Nanobody variants against bacterial 5-hydroxyisourate hydrolase

The starting design was a nanobody that sat across several strands and adjoining loops of bacterial 5-hydroxyisourate hydrolase.

Target sequence: MISTHILDTTKGVAAKGVAVTLEKQEGASWTKIGSDKTNADGRIVFDCPKVAGVYRLTFMVEDYFKGEEHFFMNTPIIFNIKNTERKYHVPMLLNPYGYSTYRGT

Starting nanobody: QLQLVESGGGLVQPGGSLRLSCEASGFSIDGKVSGWYRQAPGKQRELVAFIVSEDFIRYADSVKGRFTISRDNAKNTVYLQMNSLRPEDTAIYYCATYDLSNRNGGGPKAYWGKGTPVTVSS

The predicted pose of the binder on its target:
Amino acid sequence: MISTHILDTTKGVAAKGVAVTLEKQEGASWTKIGSDKTNADGRIVFDCPKVAGVYRLTFMVEDYFKGEEHFFMNTPIIFNIKNTERKYHVPMLLNPYGYSTYRGT
Amino acid sequence: QLQLVESGGGLVQPGGSLRLSCEASGFSIDGKVSGWYRQAPGKQRELVAFIVSEDFIRYADSVKGRFTISRDNAKNTVYLQMNSLRPEDTAIYYCATYDLSNRNGGGPKAYWGKGTPVTVSS
Repeated sequence: MISTHILDTTKGVAAKGVAVTLEKQEGASWTKIGSDKTNADGRIVFDCPKVAGVYRLTFMVEDYFKGEEHFFMNTPIIFNIKNTERKYHVPMLLNPYGYSTYRGT
Repeated sequence: QLQLVESGGGLVQPGGSLRLSCEASGFSIDGKVSGWYRQAPGKQRELVAFIVSEDFIRYADSVKGRFTISRDNAKNTVYLQMNSLRPEDTAIYYCATYDLSNRNGGGPKAYWGKGTPVTVSS
């Protein structure tokens, strides 16, 4: 299971309606596992196979900032899963000109 | 009852310093994102700083180099050291803590204090 949680640090609120795509690397290509939008709490949970490998979350932040000055269009975040017995949580702290992400708990 | 209580605000002259404290009750700030926001009269609330860990701190450009956020998990308290204060720093300062963890399956549990006023004037 892979999940994310987006906080709009400028406004101090959950970032609702951000589209996020989860992919798994298969050789030289990426296979889509799922796509969803953050709910009112700024969260998505992806039901994914318990398979080790390289994954990519792509956050479509442009649409969230529509009509506001901003810098990033979408932000791919690539990470490696070795231990398939744990859940992985990848929060994002988002503002119009920057973002931060980390492995959460 | 779950709450954040700010203290340390007041009246200070330009160039002075204040240290704000934000004590959490009923929950732990450890493993959460804590921050300070401020709202001047007639303006939108703005981020001042946030802290995820000692190695993961971000500041608004307007305060960088003058303000320092810190956290003492043992005291369950977030601090904002404000140096070289300017009249434009006058605002109500709010503490916030966000639970971005996966544990409860819900959204960010945001906790906000009631604010502490800071006035910088001659």

Residues are numbered sequentially along each chain, not by an antibody scheme. In the binder's CDR3, Tyr98, Leu100 and Pro108 covered a patch around target His5 and Leu7, while Ser101, Asn102 and Gly106 hydrogen-bonded to target Arg43. CDR2 residues Phe50, Val52 and Phe56 lay over target Thr9, Leu93, Ser100 and Tyr102, and the framework met target Thr9 and Gly12. All structures and affinity changes here were computed, and only experiments could confirm them.

1. N102M, in CDR3, left predicted affinity essentially unchanged. Asparagine had hydrogen-bonded to target Arg43 and the backbone of Thr105, whereas methionine rested against target Lys87, His89 and Thr105. The added packing may have offset the lost bonds, and the starting design remained the incumbent.

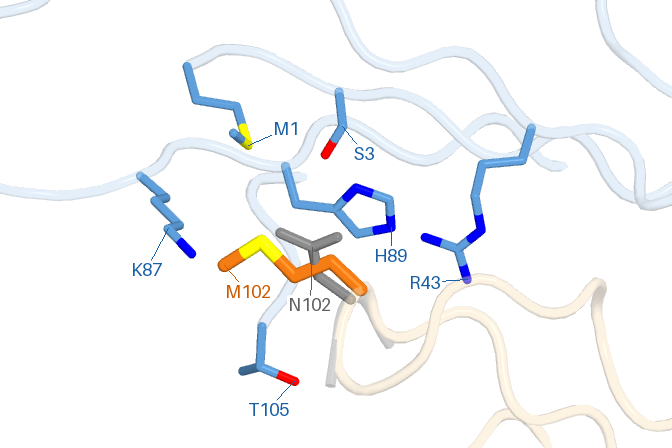
N102M near target Arg43, Lys87, His89 and Thr105, with the old side chain in gray, the new one in orange and target residues in blue. Each close-up shows one of several predicted models, with close polar atoms joined by dashes; only those that persist from model to model count as bonds in the text.

2. R58Q, in CDR2, made no appreciable difference to predicted affinity. Arginine had only grazed target Ser100, and glutamine formed a hydrogen bond to it. Such a bond may gain little when it replaces bonds to water.

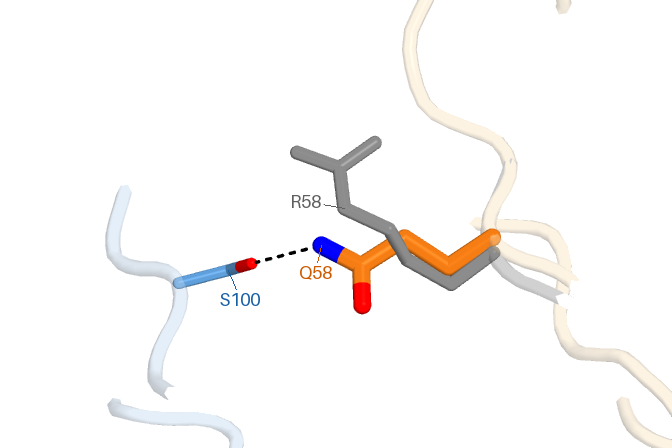
R58Q beside target Ser100.

3. D99G, in CDR3, was expected to reduce affinity. Aspartate had made only marginal contact with target His5, and the glycine could not be placed reliably. A more flexible loop is a possible cause, but the contacts did not settle it.

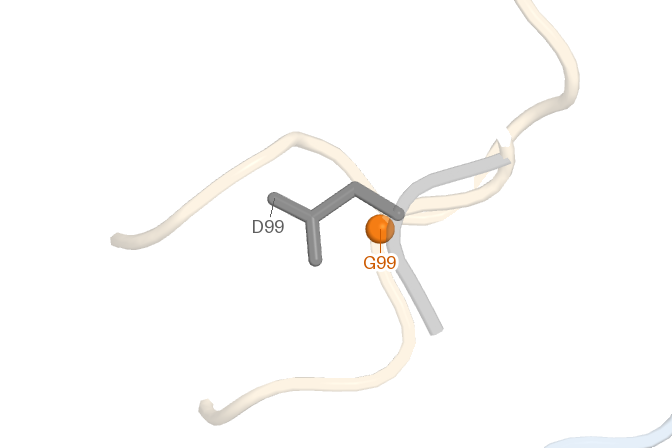
D99G, with no target residue near enough to be drawn.

4. With G105I, in CDR3, predicted affinity stayed level. A faint contact with target Arg43 gave way to an equally faint one with Asp41, and the backbone of binder Asn104 gained a hydrogen bond to target Arg43. The larger side chain seemed tolerated but found little to cover.

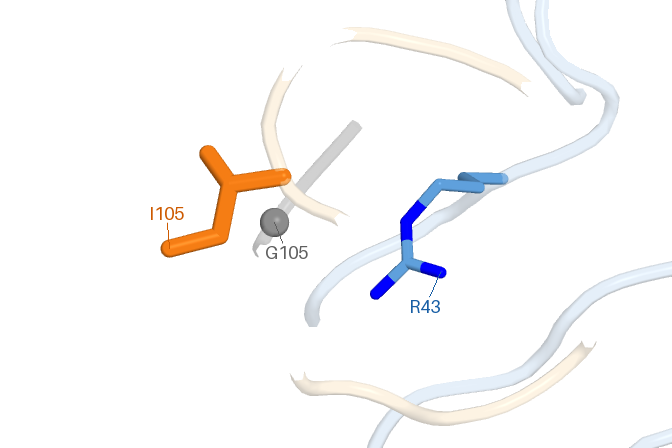
G105I beside target Arg43.

5. G106H, one residue along, had a neutral effect on predicted affinity. The glycine backbone had hydrogen-bonded to target Arg43, while histidine made no lasting contact with the target. That bond therefore appeared dispensable.

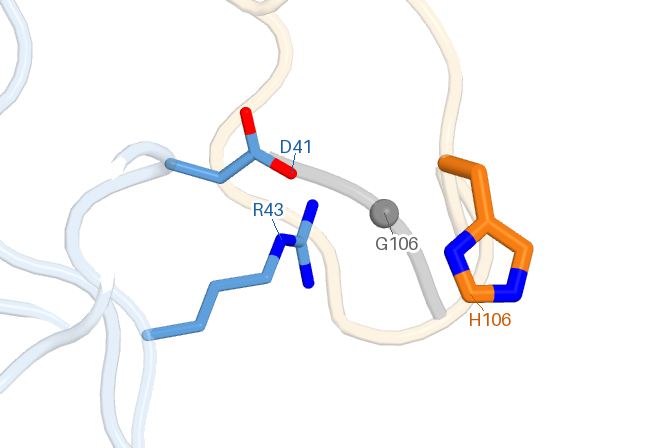
G106H near target Asp41 and Arg43.

6. F50I, in CDR2, was expected neither to enhance nor to reduce affinity. Phenylalanine had spanned target Thr9 and Leu93, and isoleucine reached only Thr9. A smaller hydrophobic side chain apparently sufficed, and the starting design was retained.

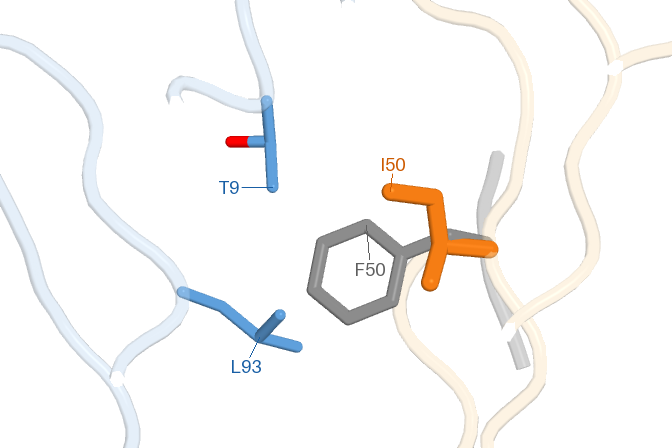
F50I with target Thr9 and Leu93.

7. P108F, in CDR3, gave higher predicted affinity, and this variant became the incumbent. Proline had rested on target His5 and Asp41, whereas phenylalanine lay against Leu7, Val13, Ala14 and Asp41. The backbone of binder Gly107 also gained a hydrogen bond to target Arg43, while binder Tyr37 lost its contact with target Gly12. The aromatic ring probably helped by burying a nonpolar patch beyond proline's reach.

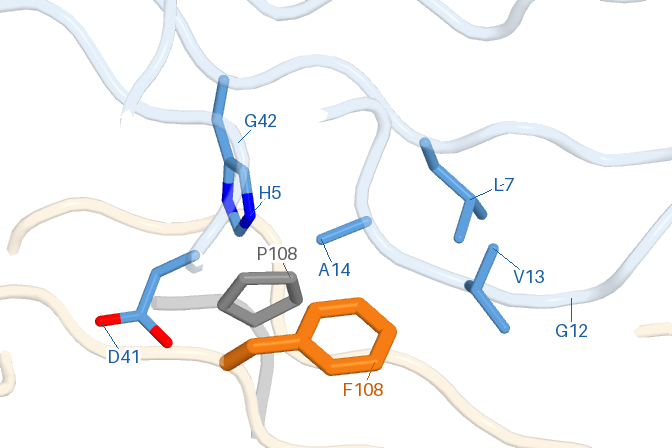
P108F among target His5, Leu7, Val13, Ala14 and Asp41.

8. Y98F, in CDR3, was expected to enhance affinity and was carried forward with P108F. Both rings sat against target Leu7 and Gly12, and tyrosine's original hydrogen bond to the Gly12 backbone was already absent in the incumbent. Removing a hydroxyl with no partner on the target may have made the ring easier to bury. Elsewhere, binder Arg45 gained a hydrogen bond to the target Lys11 backbone, the binder Phe108 backbone gained one to target Asp41, and binder Leu100 lost contact with target Leu93.

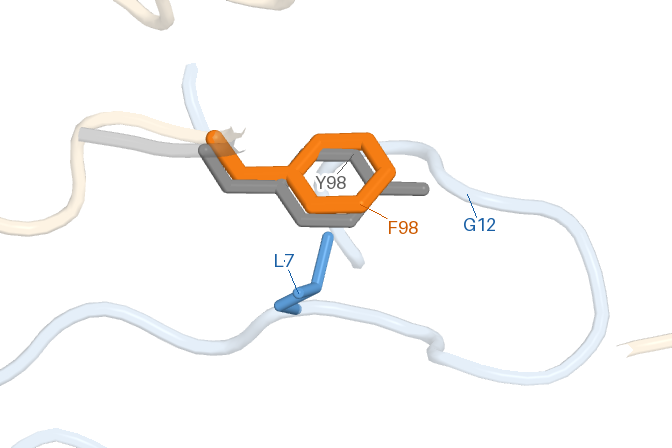
Y98F against target Leu7 and Gly12.

9. With L100I, in CDR3, predicted affinity was higher, and the mutation joined the incumbent. Isoleucine kept leucine's packing against target His5 and Leu7 and its backbone hydrogen bond to His89, adding contact with Pro91 and a backbone bond to His5. Binder Ser101 lost its bond to target Arg43, and binder Trp112 its contact with target Gly12. Branching nearer the backbone may have steadied the loop, although leucine had made the same contacts in the starting design, so they offered only a partial explanation.

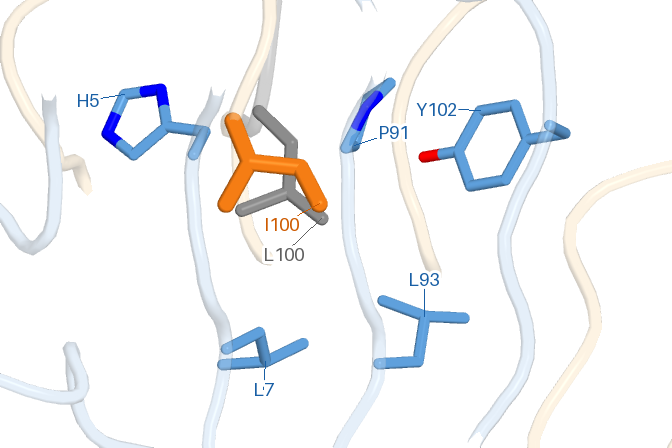
L100I among target His5, Leu7, Pro91, Leu93 and Tyr102.

10. V52H, in CDR2, lowered predicted affinity. Valine and histidine both leaned on target Tyr102, so the contacts did not explain the difference. A compact nonpolar group may fit that ring better than a larger, polar one.

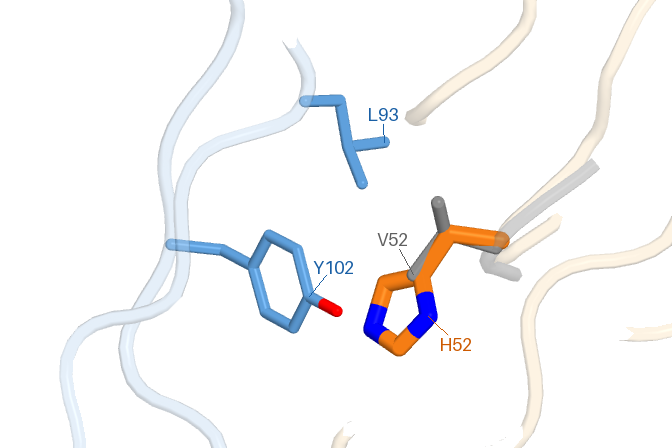
V52H near target Leu93 and Tyr102.

11. N102L, in CDR3, was expected to reduce affinity. Leucine kept the contact with target His89 and the backbone bond to Thr105, against which it also packed, but lost asparagine's hydrogen bonds to Ser3 and Arg43. Binder Phe108 also lost its bond to target Asp41. Leucine perhaps compensated for missing polar contacts less well than the more flexible methionine had, though methionine was tested in the starting design.

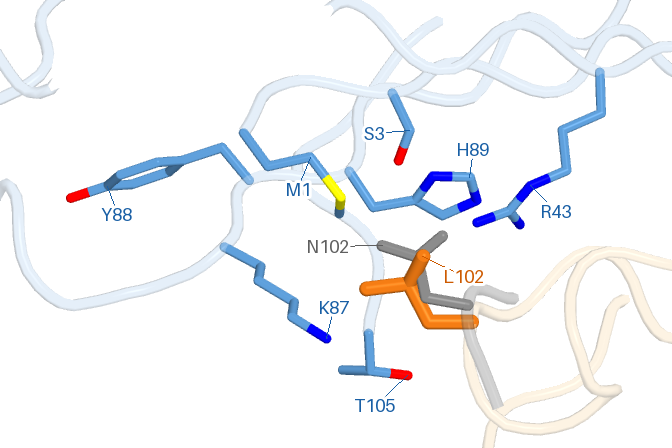
N102L among target Ser3, Arg43, His89 and Thr105.

12. After G106K, in CDR3, predicted affinity was much the same, and the incumbent stood. Glycine had skimmed target His5 and Arg43, and lysine skimmed Asp41 and Arg43 without forming a salt bridge. Binder Ser101 and Gly107 gained backbone bonds to target Arg43 and binder Phe108 reached target His5, while binder Ile100, Asn102 and Phe108 each lost a hydrogen bond. These shifts may have cancelled out.

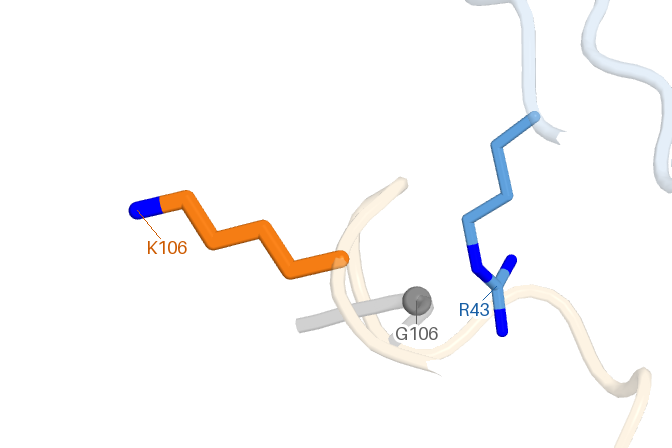
G106K beside target Arg43.

13. N102E brought no clear change in predicted affinity and was not kept. Glutamate replaced asparagine's hydrogen bonds to target Ser3 and Arg43 with a salt bridge to Arg43, preserving the His89 packing and the Thr105 backbone bond. The charge pair seemed an even trade, perhaps because charged groups are costly to remove from water.

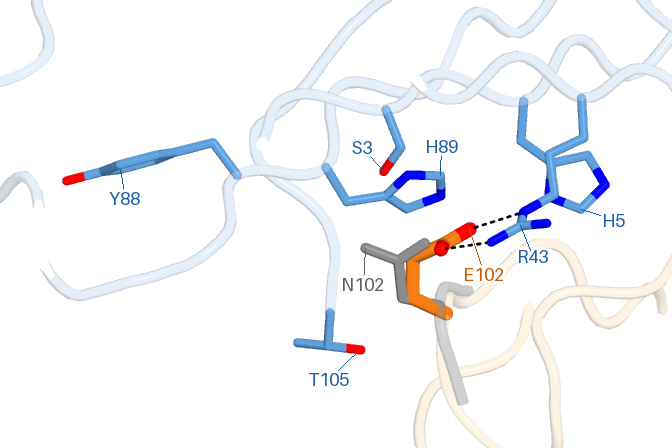
N102E among target Ser3, Arg43, His89 and Thr105.

14. When G105I was made in the incumbent carrying Y98F, L100I and P108F, predicted affinity was far lower. Glycine had brushed target Arg43, and isoleucine held no consistent target contact. Binder Ser101 and Trp112 even regained their contacts with target Arg43 and Gly12, so the interface did not account for the drop. Since this mutation was neutral in the starting design, the altered CDR3 may have depended more on glycine's small size or backbone freedom.

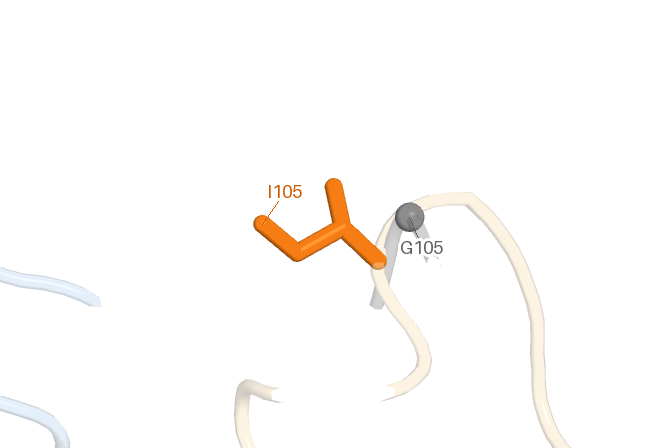
G105I, with no target residue close enough to appear.

15. V33D, in CDR1, resulted in lower predicted affinity. Valine had touched target Leu7, whereas aspartate hydrogen-bonded to target Tyr102. Binder Phe50 and Phe56 picked up contacts with target Leu7 and Leu93, respectively. The cost of placing a charge in these nonpolar surroundings probably outweighed the gains.

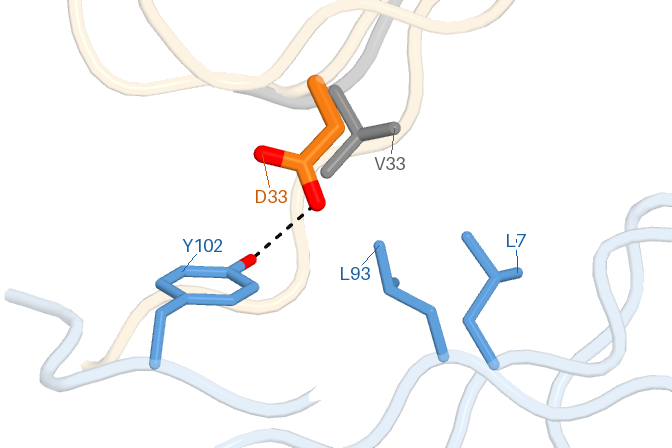
V33D near target Leu7, Leu93 and Tyr102.

16. I100Q, in CDR3, was expected to reduce affinity sharply. Glutamine still lay against target His5, Leu7 and Pro91, and its side chain hydrogen-bonded to His5, Tyr102 and the Met92 backbone. Its own backbone bonded to target Arg43 and His89 instead of His5 and His89, and contacts shifted at binder Ser101 and Phe108. The extra bonds apparently could not repay the cost of burying a polar amide where leucine and isoleucine had fitted.

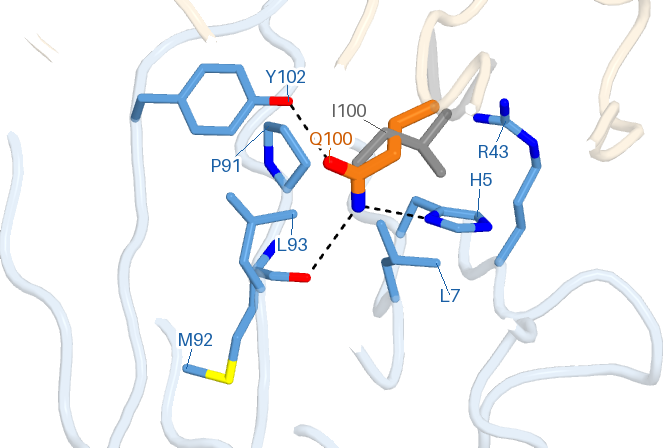
I100Q among target His5, Leu7, Arg43, Pro91, Met92 and Tyr102.

The best design overall combined Y98F, L100I and P108F. Its predicted affinity was far higher than that of the starting design, and its interface was modelled with confidence.

Final nanobody: QLQLVESGGGLVQPGGSLRLSCEASGFSIDGKVSGWYRQAPGKQRELVAFIVSEDFIRYADSVKGRFTISRDNAKNTVYLQMNSLRPEDTAIYYCATFDISNRNGGGFKAYWGKGTPVTVSS

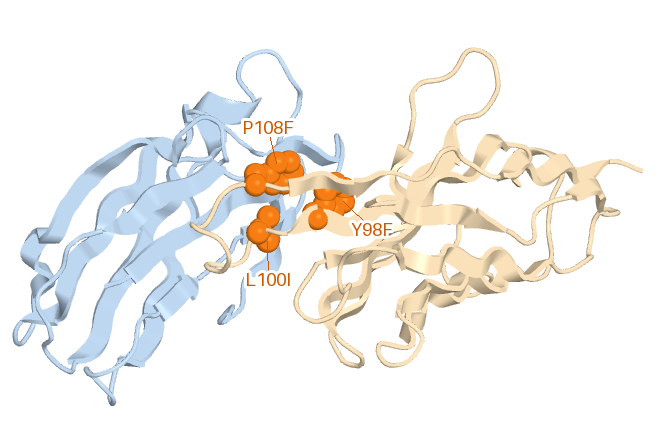
The final complex, with the target in pale blue, the binder in pale orange and the side chains changed by Y98F, L100I and P108F as orange spheres.

The predictions favored a binder that covered target Leu7 and its neighbors with nonpolar side chains: phenylalanine at binder positions 98 and 108, isoleucine at 100 and valine at 33. Binder Phe50, Val52 and Phe56 extended that cover toward target Leu93 and Tyr102, while binder Tyr37 bonded to the target Thr9 backbone. At binder position 102, asparagine and glutamate, both able to engage target Arg43, served about equally well. The predictions argued against aspartate at 33, histidine at 52, leucine at 102 and especially glutamine at 100, and strongly preferred glycine to isoleucine at 105 once CDR3 had been repacked. Trading nonpolar side chains for new hydrogen bonds around target Leu7 lowered predicted affinity.